# Replacing residues in a minibinder for a Bifidobacterium glycosyl transferase

The starting design is a 63-residue minibinder with three helices and no reliably predicted position on its target, a group 1 glycosyl transferase from Bifidobacterium (possibly one domain of it). Every structure and outcome here is computed, and none is measured.

Target sequence: MSDHTLLIGNVGRFEPQKNQIHLLNIFSEIHKRCADSCLILIGQGSLEESLHRRVAELGLDRQVIFTGSIYRVEDYYAAMDMFVFPSLFEGLPVAPLEAQCSGLPVVMSKSCTDAVNINVKKNLIIDIQDSDEHIANKIYDWYQCVPKDRKSSVESSQFSMAKQIQSFEKIMEEPLE

Starting binder: MTVREFAKKYGISEEAGERFFRIFAIIGAIIRRAREEGQEPSPEIRELAEDAKEELDEAARSQ

Co-folded model of the target and the binder:
């Protein structure tokens, strides 16, 4: 049986808010336990040089993949094994919602609103104030037990999107209880 | 509806329209799935929908 490379993903602007520097440190600890693992960083931003420098410092040049901004991220979600979103704060983060709709196991910081934690059985909430090693061990141990099926996705067809938009608009017209 | 029609409907740029179209569609899918199973979406999902609409309205005011 071929060994499957564990592919961990993150999507977002490379800014302090999205906390990708911290993600690199966490991934370094995960990689110590799972040598056949890679991190894919999808995005661009002010931290790009700092992130590349940190990757080199950690000796992870061959394990961390920078893609730039991606127009059609759906294929990347399909390829990932888990999605990690350790933001310091968020209003309405679209990327972890997209990941959950693709059926991915998702790790989110507790600073994200509870409203975005929609697939609770496949999600892990982390405290980014914990040590990198503790966070990495928690993620790795959780991943061994999380359901790996990819059920639950938002269909990308134009017809399906129209019905989904209609459902959103309809609930906004309904009275609150 | 298309992203272009959506952006026109809500008075936002096509760039913002792509983002909010996806947000609305994702939240809508969650709502639709719950109701197809004979249930109502959780209060947290309704709050998320309201937050998304408010963000769109702010974007429309900034255009």
């Amino acid at each position: 049986m071929s060994d499957h490379t564990l592919l961990i993903g993150n999507v977002g602007r490379f800014e302090p808010q999205k906390n990708q520097i911290h993600l690199l440190n966490i991934f370094s600890e995960i990689h110590k336990r799972c040598a056949d693992s890679c991190l894919i960083l999808i995005g661009q931003g002010s931290l790009e040089e700092s992130l590349h420098r940190r990757v080199a410092e950690l000796g992870l040049d061959r394990q961390v993949i920078f893609t730039g901004s991606i127009y059609r991220v759906e294929d990347y979600y399909a390829a990932m094994d888990m999605f990690v979103f350790p933001s310091l704060f968020e209003g309405l983060p679209v990327a972890p919602l997209e990941a959950q709709c693709s059926g991915l196991p998702v790790v989110m910081s507790k600073s994200c609103t509870d409203a975005v934690n929609i697939n609770v059985k496949k999600n892990l909430i982390i405290d980014i104030q914990d040590s990198d090693e503790h966070i990495a061990n928690k993620i790795y141990d959780w991943y061994q037990c999380v359901p790996k099926d990819r059920k639950s996705s938002v269909e990308s067809s134009q017809f399906s999107m129209a019905k989904q938009i209609q459902s959103f608009e309809k609930i906004m017209e309904e009275p609150l209880e | 509806m298309t992203v272009r029609e959506f952006a026109k409907k809500y008075g936002i740029s096509e760039e913002a329209g792509e983002r909010f179209f996806r947000i609305f569609a994702i939240i809508g899918a969650i709502i639709r799935r719950a109701r197809e199973e004979g249930q109502e979406p959780s209060p947290e999902i309704r709050e998320l929908a309201e937050d998304a609409k408010e963000e769109l309205d702010e974007a429309a005011r900034s255009q």

Each candidate is built on the incumbent, the best design so far, and compared with it. Residues numbered up to 63 are the binder's, and higher numbers are the target's.

## Ala49Trp and Glu50Ser

Are Ala49Trp and Glu50Ser likely to reinforce the interaction? No, they likely undermine it. Helix 3 gains a bulky ring and loses a charge, but neither design docks convincingly, so contacts cannot say why.

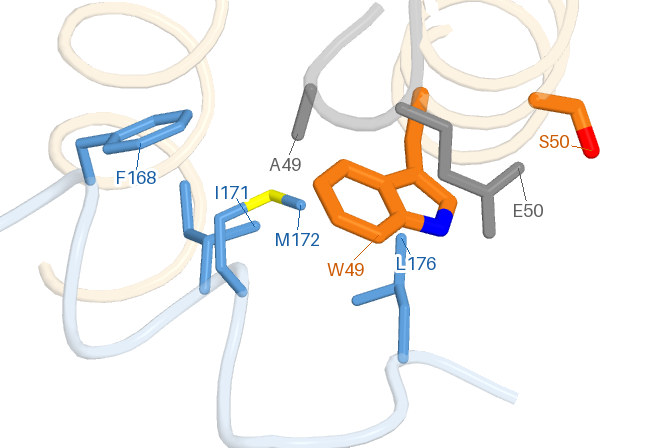
Ala49Trp and Glu50Ser near target Phe168, Ile171 and Met172, with old side chains gray, new ones orange and target residues blue. Dashes in these pictures mark polar contacts in a single prediction; only those that persist from model to model count as bonds in the text.

## Arg46Glu, Leu48Ala and Glu50Arg

Is the predicted effect of Arg46Glu, Leu48Ala and Glu50Arg on affinity enhancing, neutral or detrimental? Detrimental. Two charges reverse and a leucine shrinks on helix 3. Placement stays uncertain, leaving the cause unknown.

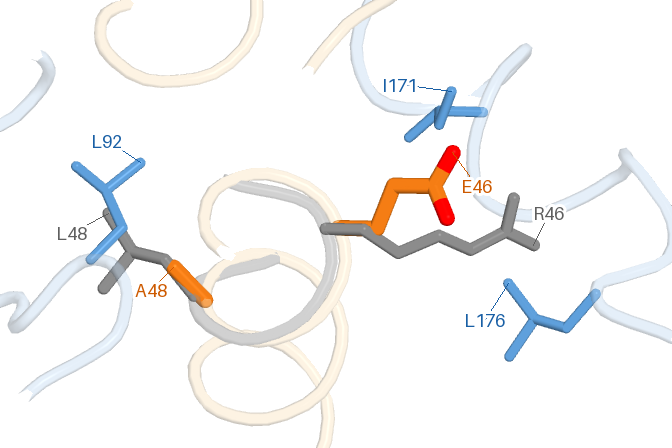
Arg46Glu and Leu48Ala near target Leu92, Ile171 and Leu176, with the old binder laid onto the new pose.

## Phe24Met and Ala49Leu

Do Phe24Met and Ala49Leu strengthen the modelled hold on the target? No, it weakens. Helix 2 loses a ring and helix 3 gains bulk, again with no dependable pose to interpret.

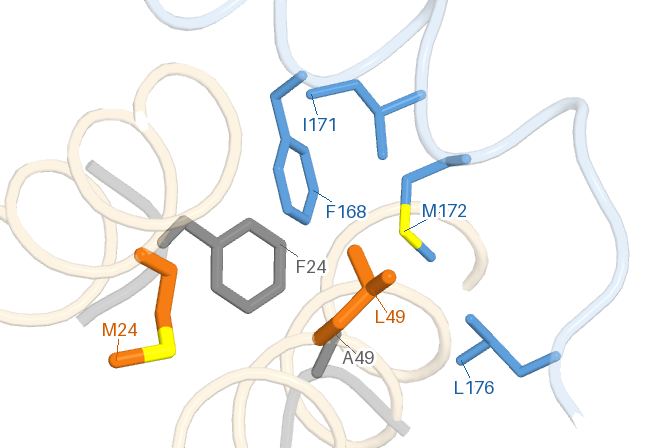
Phe24Met and Ala49Leu near target Phe168, Ile171 and Met172, with the old binder laid onto the new pose.

## Ile26Ala and Asp51Met

What happens to predicted binding with Ile26Ala and Asp51Met? It increases greatly, and this candidate becomes the incumbent.

The binder now settles into a definite position. Ala26 on helix 2 grazes the target's Leu97 and Cys101, while Met51 on helix 3 packs against Thr113. The small alanine may let its helix approach closely, and methionine is easier to bury than charged aspartate. Either could account for the gain.

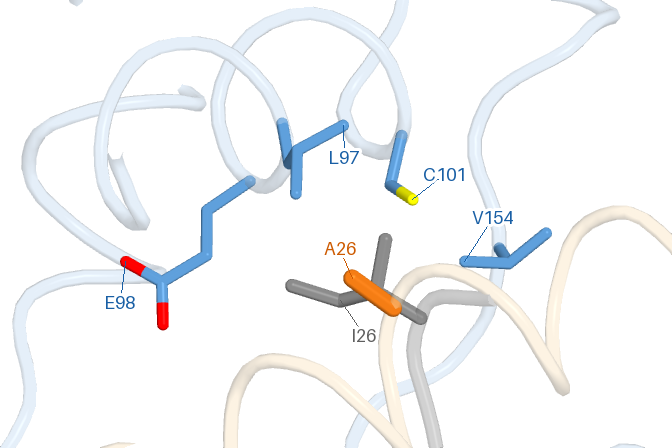
Ile26Ala beside target Leu97, Glu98 and Cys101.

## Phe20Tyr, Phe21Tyr and Glu54Ala

Is the interaction likely to be reinforced by Phe20Tyr, Phe21Tyr and Glu54Ala? Yes, likely reinforced, and all three carry forward.

Tyr21 on helix 2 lies against the target's Met161 and Ile165, just as phenylalanine does. Positions 20 and 54 have no lasting target contact before or after, so the contacts leave this gain unexplained.

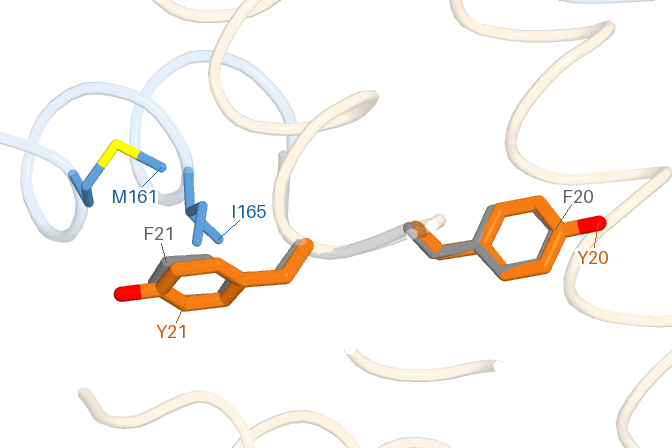
Phe20Tyr and Phe21Tyr, with target Met161 and Ile165.

## Ile30Glu, Gln39Glu and Pro43Arg

How should the predicted effect of Ile30Glu, Gln39Glu and Pro43Arg be classified? As detrimental.

Ile30 on helix 2 rests on the target's Cys101 and Ile118, a nonpolar patch that probably suits a carboxylate poorly, and Glu30 loses that packing. Positions 39, in a loop, and 43, on helix 3, make no stable contact either way. Arg46 also loses hydrogen bonds to the backbone of target Ile171 and Glu174. New packing by Ala29 and Pro41 apparently does not compensate.

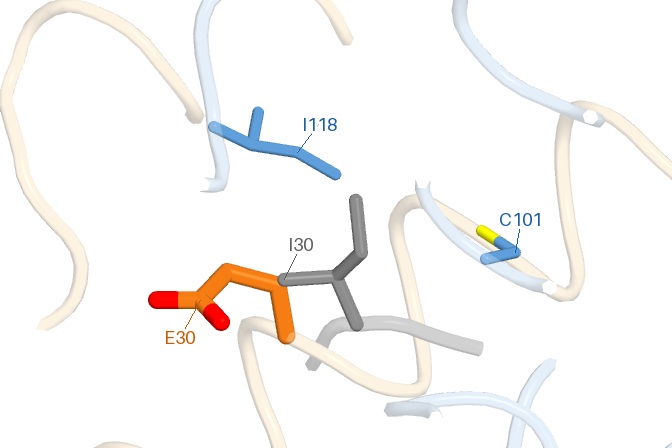
Ile30Glu beside target Cys101 and Ile118.

## Phe24Arg, Ile27Arg and Glu50Phe

Do Phe24Arg, Ile27Arg and Glu50Phe tighten the predicted grip? No, it becomes far weaker.

In the incumbent, Phe24 and Ile27 on helix 2 both press on the target's Phe168, and Glu50 lies against Met172. The candidate has no reliable pose. Two positive charges at a hydrophobic contact are a plausible cause, though Phe50 may contribute.

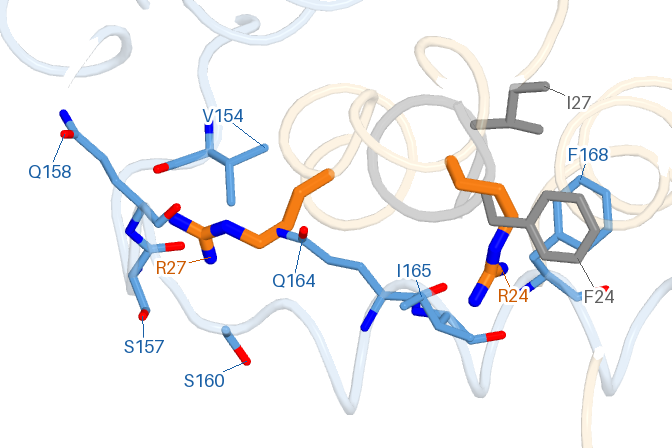
Phe24Arg and Ile27Arg near target Ile165 and Phe168, with the candidate laid onto the earlier pose.

## Tyr10Asn, Phe24Tyr and Arg32Lys

Suppose we introduce Tyr10Asn, Phe24Tyr and Arg32Lys: what is binding expected to do? It decreases.

Tyr10 on helix 1 hydrogen-bonds to the target's Glu169, and the shorter asparagine loses that link. Tyr24 keeps Phe168 and adds Ile165. Lys32 on helix 2 still packs against target Lys163, without arginine's close approach of like charges. The lost hydrogen bond is the most visible cost, although burying a hydroxyl at position 24 could also hurt.

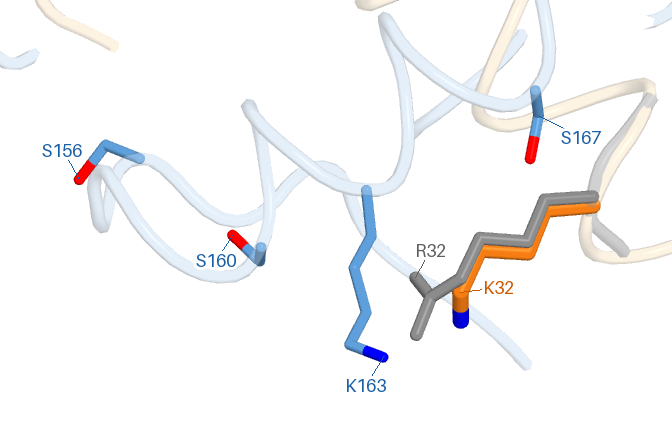
Arg32Lys near target Ser160, Lys163 and Ser167.

## Arg22Tyr, Ile23Val and Arg35Ser

Are Arg22Tyr, Ile23Val and Arg35Ser likely to reinforce the interaction? No, they likely undermine it severely.

All three sit on helix 2. Arg22 packs against the target's Val94 and forms a salt bridge with Glu98, Ile23 covers Leu92 and Val94, and Arg35 pairs with Glu174. Removing both charge pairs while trimming a nonpolar contact may explain why the candidate no longer docks convincingly.

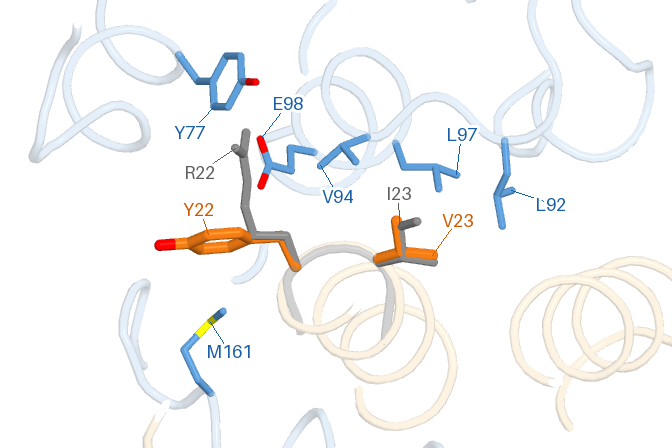
Arg22Tyr and Ile23Val near target Leu92, Val94 and Glu98, with the candidate laid onto the earlier pose.

## Gly28Ile and Met51Val

Are Gly28Ile and Met51Val predicted to be enhancing, neutral or detrimental? Strongly detrimental.

Gly28 on helix 2 skims the target's Gln164, Ser167 and Phe168, while Met51 reaches Thr113. After the replacements, placement is uncertain. Glycine probably occupies a spot with little room for a side chain, and the short, branched valine may not match methionine's reach.

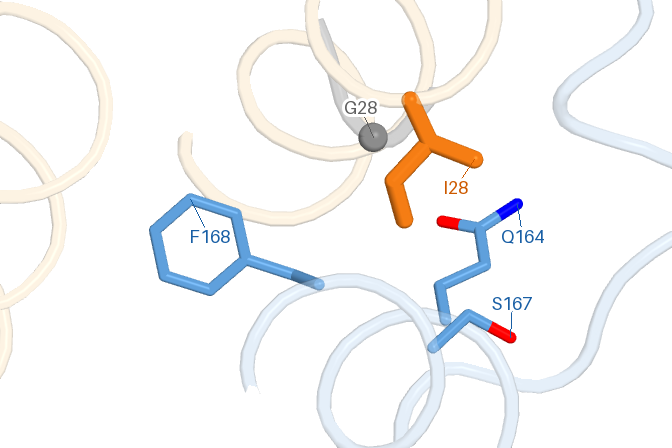
Gly28Ile facing target Gln164, Ser167 and Phe168.

## Glu44Asn and Leu48Ala

Do Glu44Asn and Leu48Ala strengthen the modelled hold? Yes, and this candidate takes over as incumbent.

On helix 3, Glu44 has no lasting contact, whereas Asn44 hydrogen-bonds to the backbone of target Asp114 and Asn117 and packs against Ala115. Its neutral amide can both donate and accept hydrogen bonds, which suits exposed backbone. Ala48 keeps Ala115 but gives up leucine's contacts with Leu92 and Val116.

Elsewhere, Met1 gains Ile165, Ile27 gains Leu97 and Glu47 gains Ala115, while Glu40 is no longer close to the like-charged Glu174. The binder may be seating itself more snugly. Leu48Ala also belongs to an earlier losing candidate, so its own contribution is unclear.

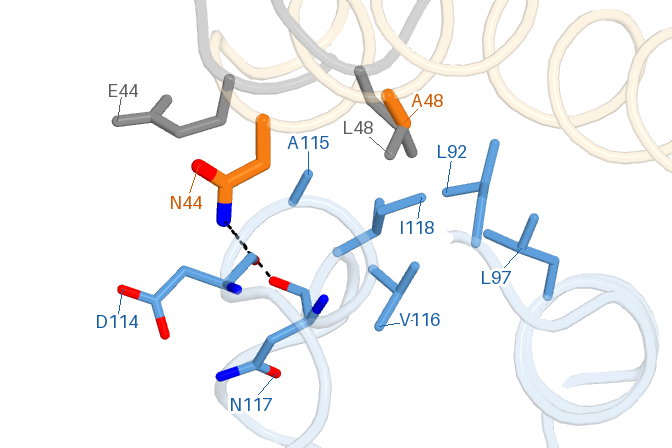
Glu44Asn and Leu48Ala beside target Leu92, Asp114, Ala115 and Asn117.

## Phe24Leu and Ile27Arg

What happens to predicted binding with Phe24Leu and Ile27Arg? It falls sharply.

The incumbent's Phe24 covers target Ile165 and Phe168, and Ile27 spans Leu97 and Phe168. The candidate loses its defined position. Both candidates containing Arg27 fare this way, suggesting that charge is unwelcome here, though both also remove the ring at position 24.

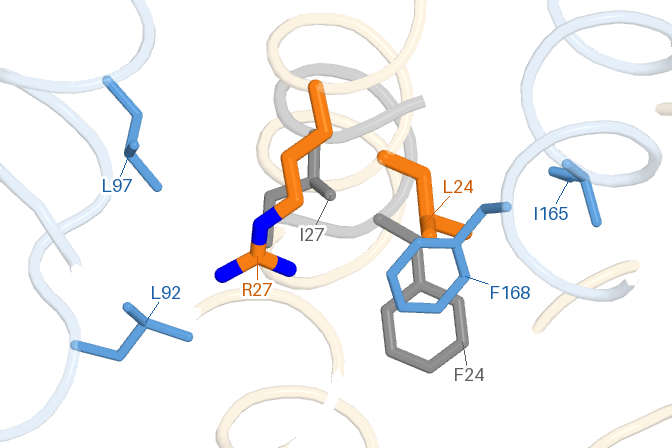
Phe24Leu and Ile27Arg near target Leu97, Ile165 and Phe168.

## Ile30Glu, Pro41Ile and Glu50Arg

Is the interaction likely to be reinforced by Ile30Glu, Pro41Ile and Glu50Arg? No, likely undermined.

This time Glu30 keeps the packing against target Cys101 and Ile118 and adds a hydrogen bond to Ser153. In the loop, Ile41 meets Ile171 more fully than proline does, and Arg50 trades Met172 for Leu176. Arg32 gains contacts, but Met1 loses Ile165, Ile23 loses Leu92 and Ile27 loses Leu97. The additions may not repay that lost packing and a charge in a nonpolar patch.

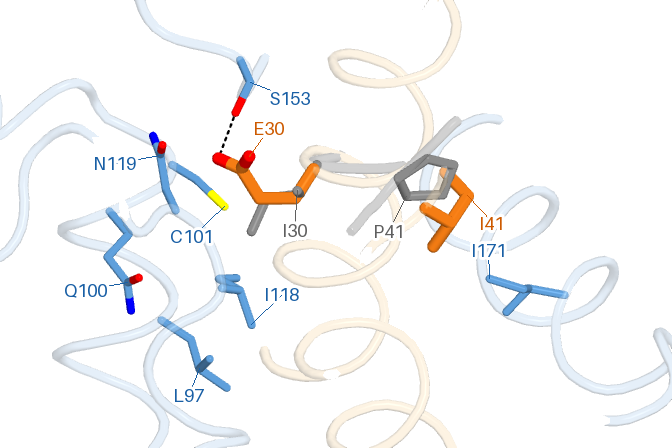
Ile30Glu and Pro41Ile near target Cys101, Ile118, Ser153 and Ile171.

## Phe24Ile, Ala52Val and Lys53Glu

How should the predicted effect of Phe24Ile, Ala52Val and Lys53Glu be classified? As strongly detrimental.

Ile24 retains the target's Ile165 and Phe168. On helix 3, Val52 adds Leu92 to alanine's contact with Phe168, while Glu53 only brushes Met172, against which lysine packs. Phe6 loses Ile165 and Glu50 loses Met172, although Ile45, Ala49 and Met51 gain packing. These mixed shifts do not readily explain so large a drop.

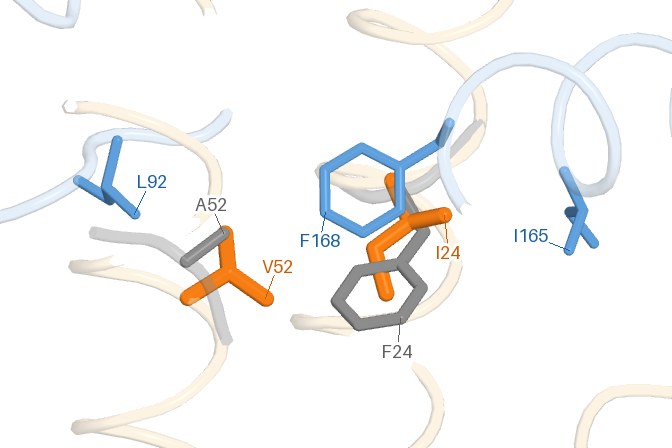
Phe24Ile and Ala52Val beside target Leu92, Ile165 and Phe168.

## Phe24Lys, Ala26Gln and Arg33Ile

Do Phe24Lys, Ala26Gln and Arg33Ile tighten the predicted grip? No, it becomes much weaker.

No dependable pose remains after these three helix 2 replacements. Lysine puts a charge where Phe24 meets target Ile165 and Phe168. Glutamine adds bulk where Ala26 fits against Leu97 and Glu98. Arg33 packs along Ser152 and Ser153 and donates a hydrogen bond to the Ser152 backbone, which isoleucine's side chain cannot do. Any of these could be responsible.

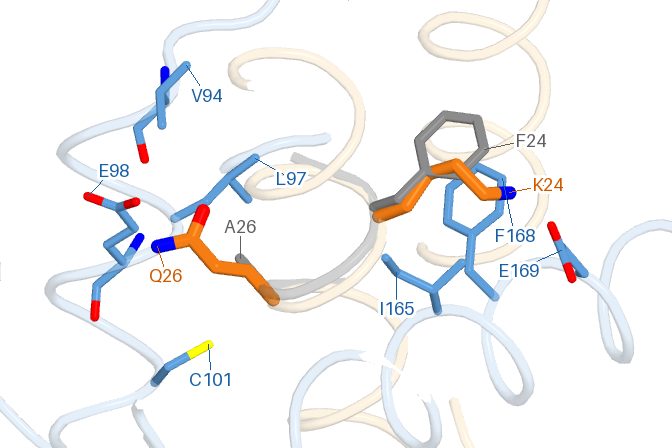
Phe24Lys and Ala26Gln near target Leu97, Glu98, Ile165 and Phe168, with the candidate laid onto the earlier pose.

## Gly28Tyr and Glu55Phe

Suppose we introduce Gly28Tyr and Glu55Phe: what is binding expected to do? It decreases steeply.

Docking again becomes unreliable. Like isoleucine, tyrosine probably crowds the gap between Gly28 and target Gln164, Ser167 and Phe168. On helix 3, phenylalanine also cannot supply Glu55's hydrogen bond to the backbone of target Leu92.

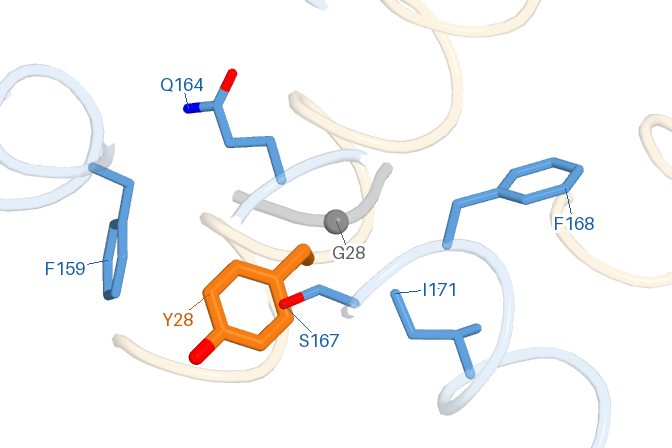
Gly28Tyr facing target Gln164, Ser167 and Phe168.

## Phe24Ile, Arg33Glu and Glu47Ile

Are Phe24Ile, Arg33Glu and Glu47Ile likely to reinforce the interaction? No, they likely undermine it.

Ile24 keeps target Ile165 and Phe168, and Ile47 on helix 3 keeps Ala115. Glu33 only grazes Lys151 and Ser152, giving up arginine's packing and backbone hydrogen bond, and Ile27 loses Leu97. Position 33 shows the clearest loss, but these replacements are not tested separately.

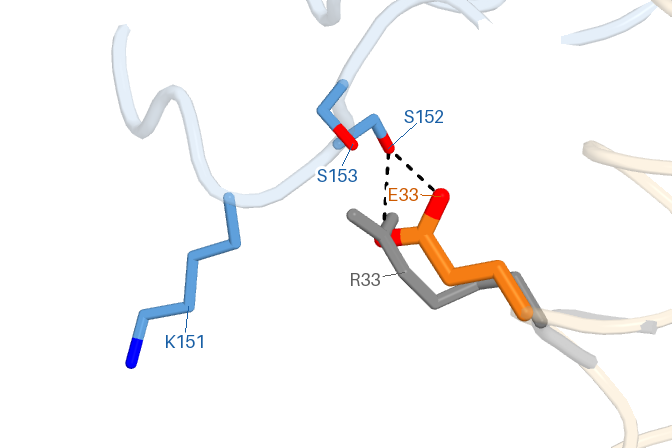
Arg33Glu beside target Lys151, Ser152 and Ser153.

## The final design and what this target wants

The best design carries Phe20Tyr, Phe21Tyr, Ile26Ala, Glu44Asn, Leu48Ala, Asp51Met and Glu54Ala. It is predicted to bind far better than the start, with a confidently modelled interface.

Final binder: MTVREFAKKYGISEEAGERYYRIFAAIGAIIRRAREEGQEPSPNIREAAEMAKAELDEAARSQ

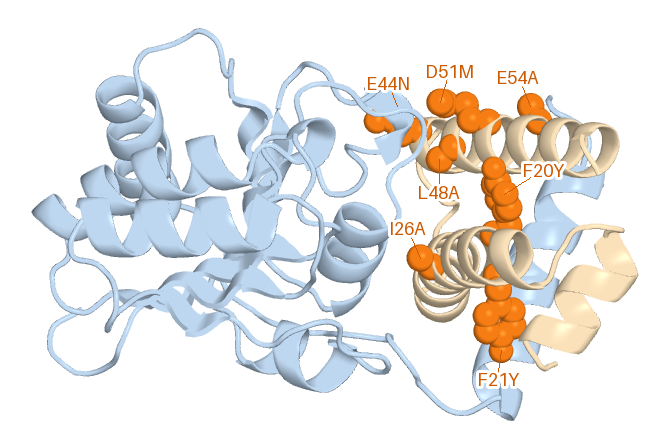
The final complex, with the target pale blue, the binder pale orange and side chains that differ from the start as orange spheres.

Since replacements always come in groups, preferences at single positions are inferences. The predictions favor a nonpolar face on helix 2, with aromatic rings at 21 and 24 against the target's Met161, Ile165 and Phe168. Isoleucines at 23, 27 and 30 cover the patch running from Leu92 and Val94 through Leu97 and Cys101 to Ile118. Small residues, Ala26 and Gly28, appear to let this helix lie close.

On helix 3, the predictions favor Met51 against target Thr113 and Asn44 bonding to the backbone around Ala115, accompanied by Ala48. Around the core, they favor keeping the polar links from Tyr10 to Glu169, Arg22 to Glu98 and Arg35 to Glu174, along with those from Arg33, Arg46 and Glu55 to the target's backbone.

They disfavor charge at 24, 27 or 30, bulk at 26 or 28, and replacements that remove those polar links. Every candidate that replaces Phe24 loses, so phenylalanine remains the best-supported choice there.